# Side-chain swaps in an antibody Fv designed against ribosomal protein uS15

The target was bacterial small ribosomal subunit protein uS15.

Target sequence: MSRIPKKEIQEKFRRHEKDTGSSEVQVALLTKRIDLLTEHLKNHRKDHSSRYGLIKMVNARRRLLDYLKEHNLERYQLIVRELGLRK

Starting Fv, numbered sequentially along each chain: VH: QVQLQQSGPRLVRPSQTLSLTCAISGDSISSGGVYWSWIRQSPSRGLEWLGRTFYDESVPDDYAVSVKSRITVNPDTSRNQFTLQLNSVTPEDTALYYCARIEPSPSGSSEIFDYWGQGTLVTVSS VL: QSALTQPASVSGSPGQSITISCTGTSSDIGGYDYVSWYQQHPDKAPKVLLYEVSKRASGVSSRFSGSKSGNTASLTISGLQAEDQADYHCSSEGDDYDDVFGGGTKLTVL

In silico complex, binder last:
Amino acid sequence: MSRIPKKEIQEKFRRHEKDTGSSEVQVALLTKRIDLLTEHLKNHRKDHSSRYGLIKMVNARRRLLDYLKEHNLERYQLIVRELGLRK
Amino acid sequence: QVQLQQSGPRLVRPSQTLSLTCAISGDSISSGGVYWSWIRQSPSRGLEWLGRTFYDESVPDDYAVSVKSRITVNPDTSRNQFTLQLNSVTPEDTALYYCARIEPSPSGSSEIFDYWGQGTLVTVSS
Amino acid sequence: QSALTQPASVSGSPGQSITISCTGTSSDIGGYDYVSWYQQHPDKAPKVLLYEVSKRASGVSSRFSGSKSGNTASLTISGLQAEDQADYHCSSEGDDYDDVFGGGTKLTVL
């Protein structure tokens, strides 16, 4: 039997869907990528492709932060403080 | 449906700060991937783009070289509006000021000023 | 930074076609396809007609068309109508991020 076990896939999928830490990890990762891309754009102002990518990441982070704020205010406040984010 | 409504003083003294407000209705300042900008118009210079801001501070503001040292454009998401501050004004800053929305083109490689405010004529004089 | 050059005025009769030119440099119009055209009636804000040289904004009549050759962009209005009497402004993005505008062209419909 060379099939992937269903239990492992279900555990992986379930953990991903239920884990508010996954949302916090995504916010942290997006913040790091946003910071790097913002530094890149300081010296590459005409890189519109990267600018469009930056806007997409900022919007994605806003959606995740709004979700956290609505479902776990304490965790939202913590991640905003830890990453130095503001309104 | 989108409307930009401008407000602010029409007379400003030299060396003071010109402050204008643009209120947005029919859209949210935080919606989509749009910028919010100011343009001015005078008989001697025609239309002149001044600067732009995005609702999230992680996207840098951009300002025209001619005013870069004196200008700030600020979003206010709680009031669904954005502002212009132009410091140390001179009579050369007398113009008709417009706020406008910048929509990136579908390819993301160019920008369109698709909605404009009604205009505010600002005179800089003692 | 660099101003785009437009004729101060053009005129035409109803039903004719007219063309308004917009000349820049290799750093803006010549180097990029970021040309836009705006129509401005007296005491009104500008309204976008075309973007990316030739693409019409939503709701803009097919009587408006655009092109460029080298450092010169052109707006053509076919089937000229009285309501086309207005100021027309070209704009472009250049090597710097600054948007630049032409000085404007007054179109008179005779």

All structures and outcomes described here were computed, and none was measured experimentally.

## Round 1

Swapping VH aspartate 56 to glutamine and VL glycine 94 to aspartate reduced predicted binding. Neither the starting design nor the variant could be placed reliably on the target, so contacts offered no explanation. The starting design remained the template, the best design so far.

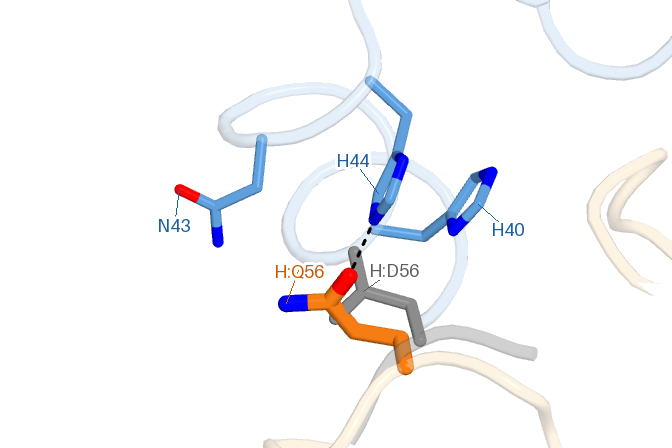
VH aspartate 56 to glutamine near target His40, Asn43 and His44, with the old binder laid onto the new pose (old side chain gray, new orange, target blue). Each close-up shows one of several predicted models, with close polar atoms joined by dashes; the text goes by what most predictions agree on, which may be fewer bonds.

## Round 2

With VH proline 106 to glutamate and VL tyrosine 97 to phenylalanine, predicted affinity rose, and the variant became the template. A defined binding mode emerged in which VL Phe97 lay against target Arg45, Lys46, His48 and Arg51, while VH Glu106 made no consistent contact. Losing the hydroxyl may have helped the ring settle there, but neither swap was tested alone.

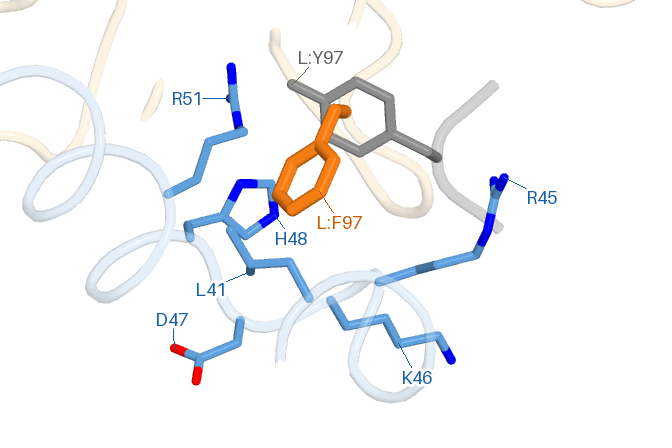
VL tyrosine 97 to phenylalanine, with target Leu41, Arg45, Lys46, Asp47, His48 and Arg51.

## Round 3

Changing VL tyrosine 34 to isoleucine made computed binding go down. The tyrosine, in CDR-L1, had rested against target His48, and the variant's placement was uncertain. A shorter, branched side chain probably could not replace the ring against the histidine.

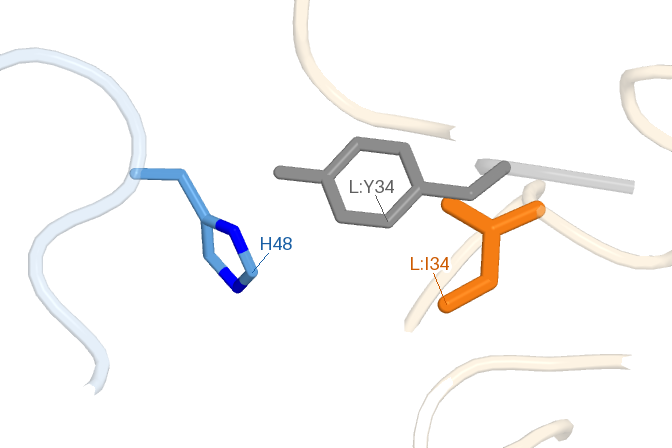
VL tyrosine 34 to isoleucine, with target His48.

## Round 4

After the swap of VH tyrosine 35 to aspartate, predicted affinity fell. This CDR-H1 tyrosine had hydrogen-bonded to target Arg51 and covered target Ile55; the variant had no reliable pose. Although aspartate could in principle pair with arginine, its charge likely suited the hydrophobic isoleucine poorly.

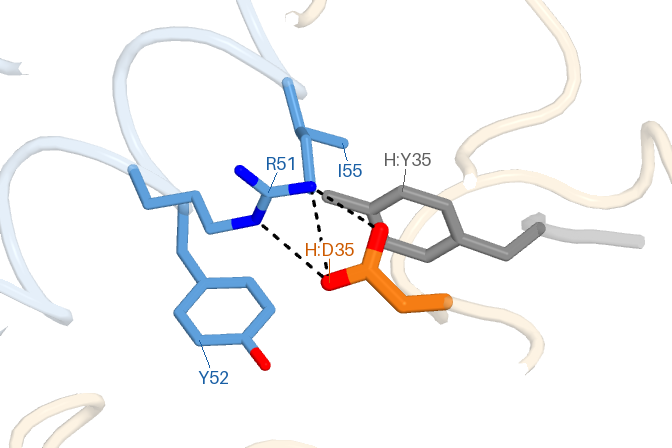
VH tyrosine 35 to aspartate, with target Arg51, Tyr52 and Ile55.

## Round 5

VH glycine 32 to tyrosine reduced predicted binding. The glycine had only grazed target Asn59, and with tyrosine the binding mode became unclear. CDR-H1 may have lacked room for a ring here, or needed glycine's backbone freedom.

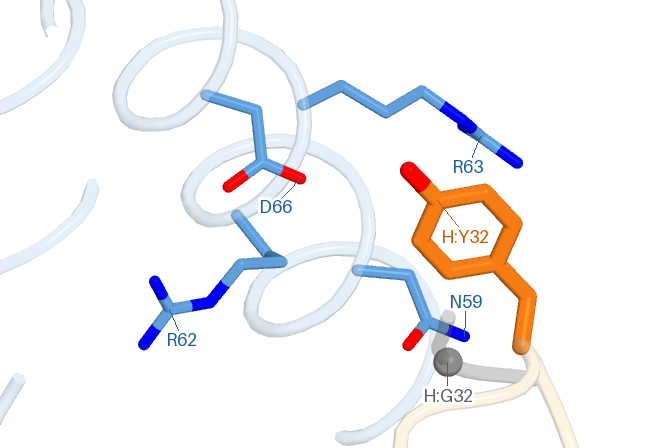
VH glycine 32 to tyrosine, with target Asn59, Arg62, Arg63 and Asp66.

## Round 6

On swapping VH glutamate 57 to glycine, computed binding went down. The CDR-H2 glutamate had formed a salt bridge with target Arg86, and the variant could not be placed with confidence. Either the lost charge pair or a looser loop could have been responsible.

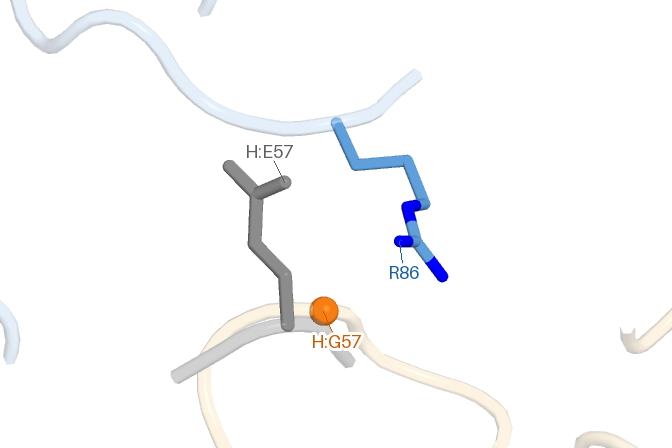
VH glutamate 57 to glycine, with target Arg86.

## Round 7

VH glycine 32 to serine was combined with VH glutamate 57 to glycine, and predicted affinity fell sharply. The bridging partner of target Arg86 was again removed, and no dependable pose resulted. The drop exceeded that in round 6, suggesting that even a small side chain at VH position 32, beside target Asn59, carried a cost.

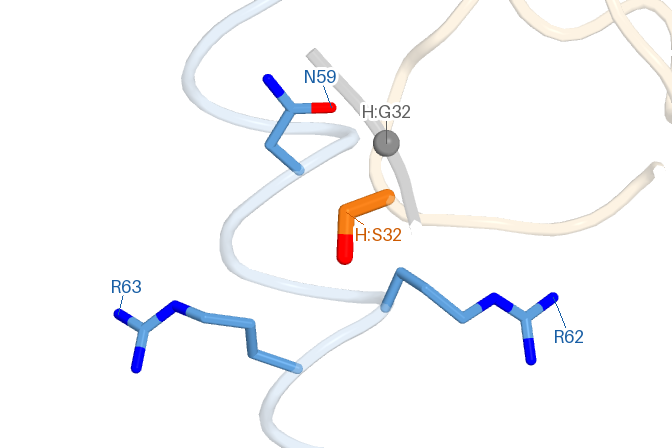
VH glycine 32 to serine, with target Asn59, Arg62 and Arg63.

## Round 8

Together, VH glycine 32 to asparagine, VH phenylalanine 54 to histidine and VL glycine 94 to threonine greatly reduced predicted binding. VH Phe54 had leaned on target Ile55, whereas the glycines had made little or no contact. A more polar ring and two more constrained loops were plausible causes, but the pose was unresolved and the effects inseparable.

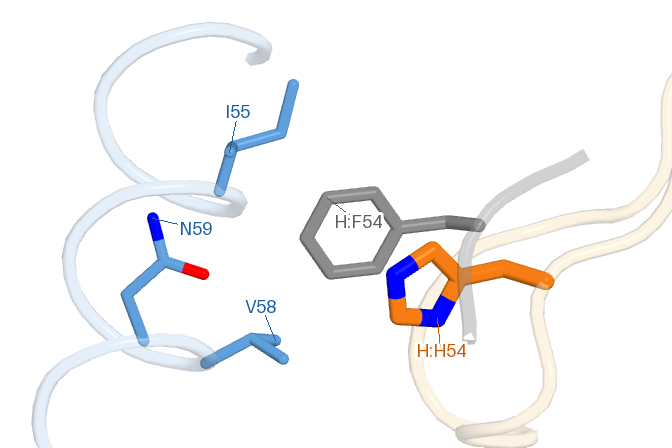
VH phenylalanine 54 to histidine, with target Ile55, Val58 and Asn59.

## Round 9

With VL aspartate 95 to tryptophan, computed binding went down. The CDR-L3 aspartate had formed a salt bridge with Lys46 in a target loop. The variant's placement was doubtful, presumably because a bulky neutral ring could not supply that charge pairing.

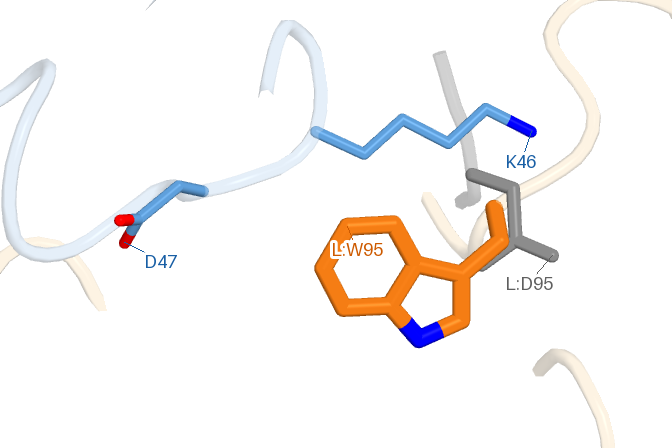
VL aspartate 95 to tryptophan, with target Lys46 and Asp47.

## Round 10

The swap of VH serine 109 to threonine reduced predicted binding. This CDR-H3 serine had no lasting contact with the target, and the variant had no settled pose, so the contacts did not explain the result.

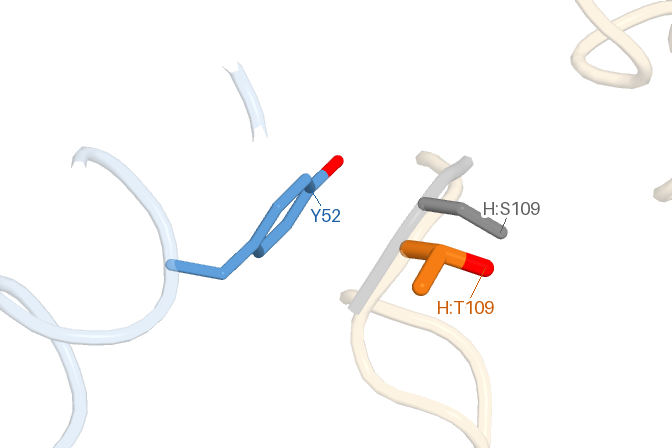
VH serine 109 to threonine, with target Tyr52.

## Round 11

When VH aspartate 56 to leucine was paired with VH serine 58 to tyrosine, predicted affinity fell. Both original residues had held target Arg61, by a salt bridge and a hydrogen bond respectively, and the aspartate also touched target Val58. Larger, less polar replacements probably fitted this site poorly, although their placement was uncertain.

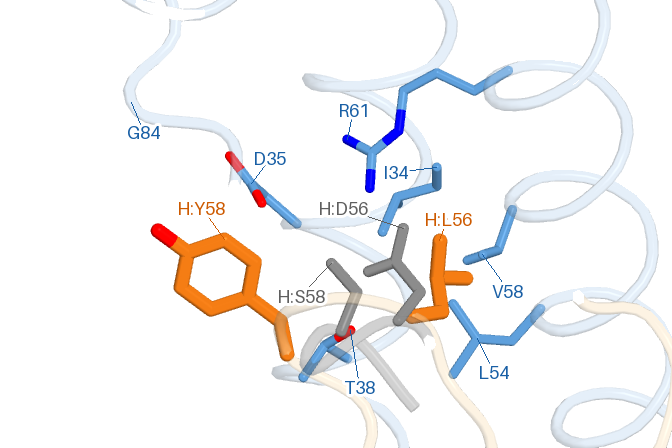
VH aspartate 56 to leucine and serine 58 to tyrosine, laid onto the earlier pose, with target residues including Leu54, Val58 and Arg61.

## Round 12

VH tyrosine 55 to glutamine, alongside VL glutamate 93 to isoleucine, made computed binding go down. The tyrosine had hydrogen-bonded to target Asn59 and lain against Arg62; the glutamate had touched target His48 and paired with Arg51. No reliable pose remained, and either loss could have mattered.

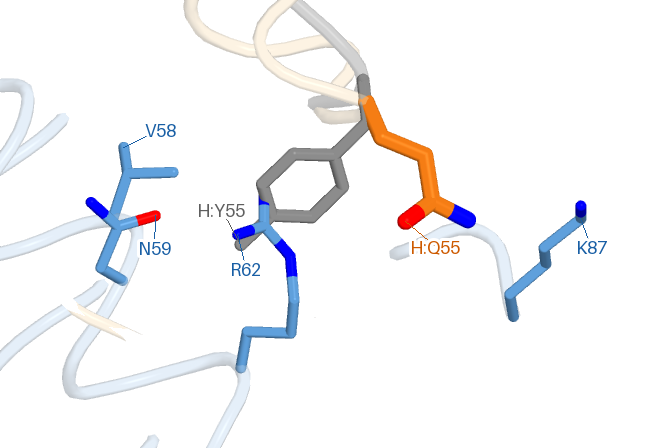
VH tyrosine 55 to glutamine, with target Val58, Asn59, Arg62 and Lys87.

## Round 13

Changing VH proline 104 to valine improved predicted binding, and this variant replaced the round 2 template. The proline had sat against target Tyr52, whereas valine only brushed target Tyr52 and Ile55. Elsewhere, the backbone of VH Pro60 gained a hydrogen bond to target Arg51. Since the local contact was light, the benefit may have come from freeing CDR-H3 and letting the interface adjust.

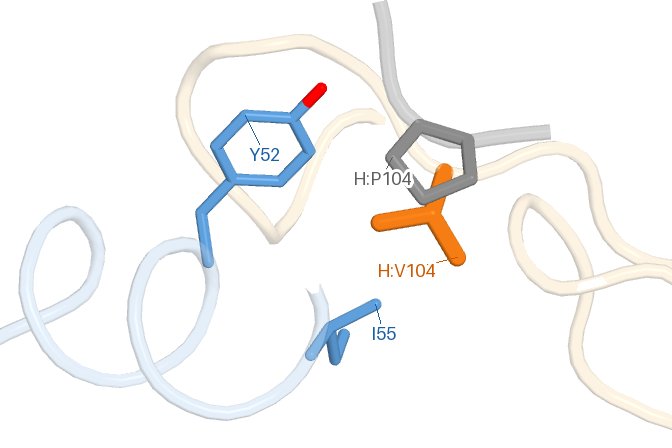
VH proline 104 to valine, with target Tyr52 and Ile55.

## Round 14

After VH serine 109 to leucine, predicted affinity fell steeply. The serine had made glancing contact with target His48 in the new template, and the variant's binding mode was undefined. Together with round 10, this suggested little tolerance for added bulk here.

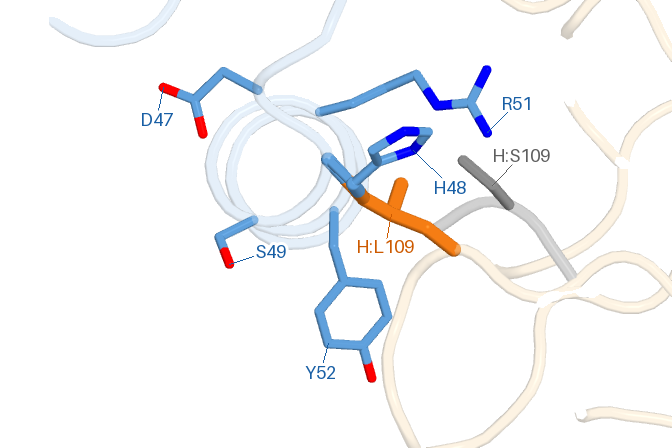
VH serine 109 to leucine, with target Asp47, His48, Ser49, Arg51 and Tyr52.

## Round 15

Swapping both VH aspartate 56 and VH serine 109 to glycine strongly reduced predicted binding. The side chains that had met target Val58, Arg61 and, faintly, His48 were gone, and no pose could be trusted. The missing salt bridge to target Arg61 and extra flexibility in two loops may each have contributed.

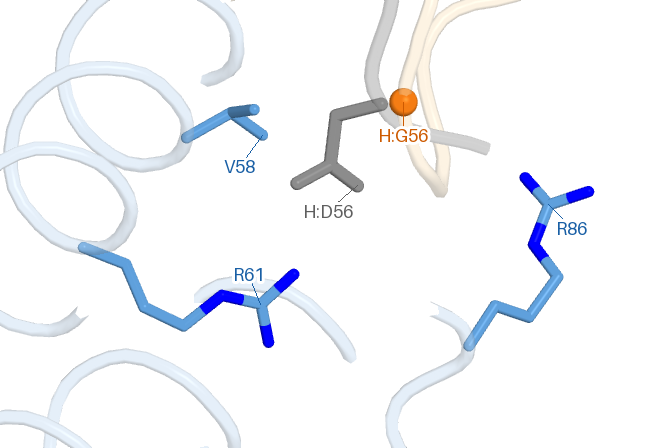
VH aspartate 56 to glycine, with target Val58, Arg61 and Arg86.

## Round 16

With three VH swaps, glycine 33 to isoleucine, tyrosine 35 to leucine and glutamate 57 to serine, computed binding went up markedly, and all three entered the template. Where glycine had only skimmed target Asn59, VH Ile33 lay against both Tyr52 and Asn59. VH Leu35 kept the contact with target Ile55 but gave up the hydrogen bond to Arg51. VH Ser57 retained only a faint touch on target Arg86 in place of the salt bridge.

Neighboring contacts also shifted. VH Asp56 switched its salt bridge from target Arg61 to Arg62, VH Phe54 reached target Val58, and the VH Ser31 backbone hydrogen-bonded to target Arg63. VH Val59 left target Leu54, and VH Pro60 lost its bond to target Arg51. Broader hydrophobic coverage of the target helix plausibly outweighed these losses, though no single swap could be credited.

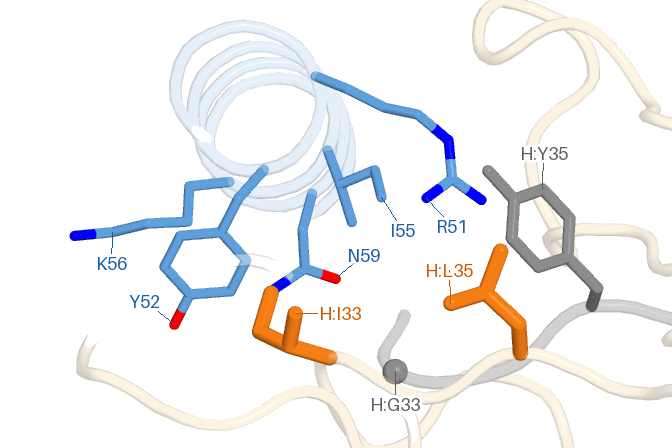
VH glycine 33 to isoleucine and tyrosine 35 to leucine, with target Arg51, Tyr52, Ile55, Lys56 and Asn59.

## Round 17

VH isoleucine 33 to glutamate, isoleucine 102 to leucine and valine 104 to isoleucine together made predicted affinity fall sharply. VH Glu33 touched target Tyr52, Ile55 and Lys56 and hydrogen-bonded to Asn59. VH position 104 stayed on target Tyr52, and position 102 still made no stable contact.

The VH Gly32 backbone gained a bond to target Asn59, and VH Val59 regained target Leu54. However, VH Leu35 lost target Ile55, and backbone hydrogen bonds from VH Ser31 to target Arg63 and from VL Asp96 to target Arg45 disappeared. A charge on the hydrophobic patch may have displaced these contacts, although that swap was not isolated.

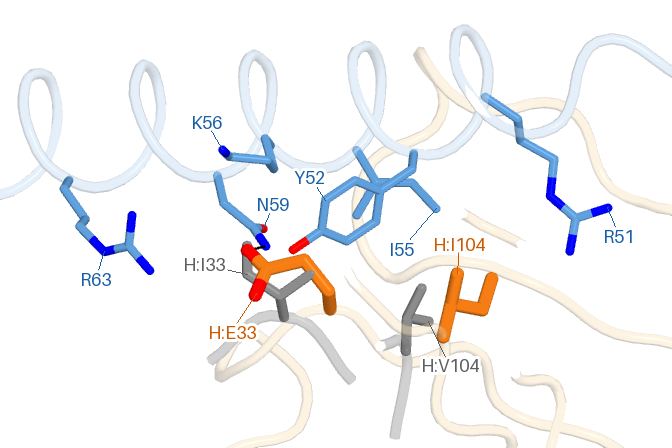
VH isoleucine 33 to glutamate and valine 104 to isoleucine, with target residues including Tyr52, Ile55, Lys56 and Asn59.

## Round 18

VH serine 31 to tryptophan, VH phenylalanine 54 to tyrosine and VL aspartate 95 to glutamate greatly reduced predicted binding. VH Trp31 rested on target Arg63 without the earlier backbone hydrogen bond. VH Tyr54 kept target Ile55 and Val58 but lost Asn59, which also lost its hydrogen bond with VH Tyr55. VL Glu95 preserved the salt bridge to target Lys46, so the VH swaps seemed the likelier cause.

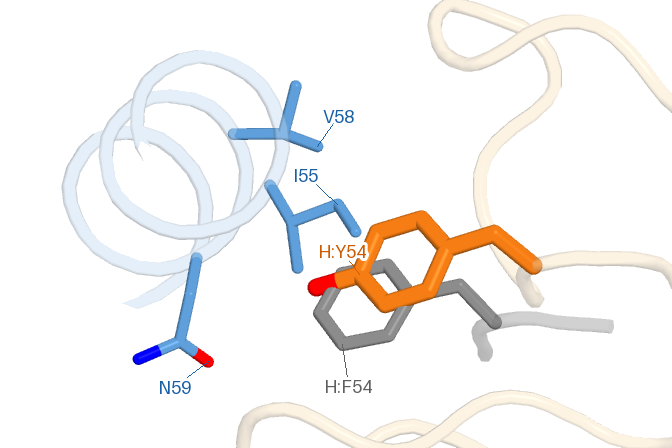
VH phenylalanine 54 to tyrosine, with target Ile55, Val58 and Asn59.

## Final design and what the predictions favored

The best design came from round 16, with predicted binding greatly improved over the start and a confidently modelled interface. It carried VH Ile33, Leu35, Ser57, Val104 and Glu106, plus VL Phe97.

Final sequence: VH: QVQLQQSGPRLVRPSQTLSLTCAISGDSISSGIVLWSWIRQSPSRGLEWLGRTFYDSSVPDDYAVSVKSRITVNPDTSRNQFTLQLNSVTPEDTALYYCARIEVSESGSSEIFDYWGQGTLVTVSS VL: QSALTQPASVSGSPGQSITISCTGTSSDIGGYDYVSWYQQHPDKAPKVLLYEVSKRASGVSSRFSGSKSGNTASLTISGLQAEDQADYHCSSEGDDFDDVFGGGTKLTVL

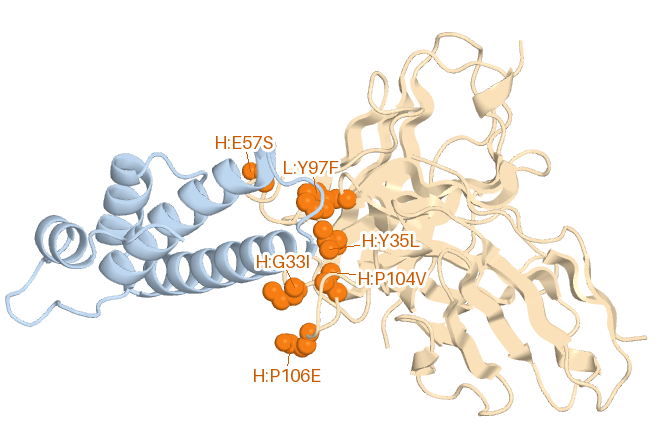
The final complex, with the target pale blue, the binder pale orange and side chains that differ from the start as orange spheres.

The predictions favored hydrophobic cover for the target's helical face at Tyr52, Ile55, Val58 and Asn59. Aliphatic VH Ile33, Leu35, Val59 and Val104 and aromatic VH Phe54 supplied it, while VH Tyr55 hydrogen-bonded to target Asn59. Around target His48, they favored the aromatic rings of VL Tyr32, Tyr34 and Phe97, with a hydrogen bond from VL Glu93.

The target's surrounding basic residues were matched by acidic or small polar partners: Lys46 by VL Asp95, Arg45 by VL Asp96 and VH Asp62, Arg51 by VH Asp62 and Glu111, Arg62 by VH Asp56, Arg61 by VH Ser58, and Arg63 by the backbone of VH Ser30 and Ser31. The salt bridge to target Arg86 was dispensable in the final combination.

Single swaps argued against bulk at VH positions 32 and 109, aspartate at VH 35, glycine at VH 57, isoleucine at VL 34 and tryptophan at VL 95. Combined swaps argued, less certainly, against a negative charge at VH 33, more polar rings at VH 54 and removal of the acid at VH 56.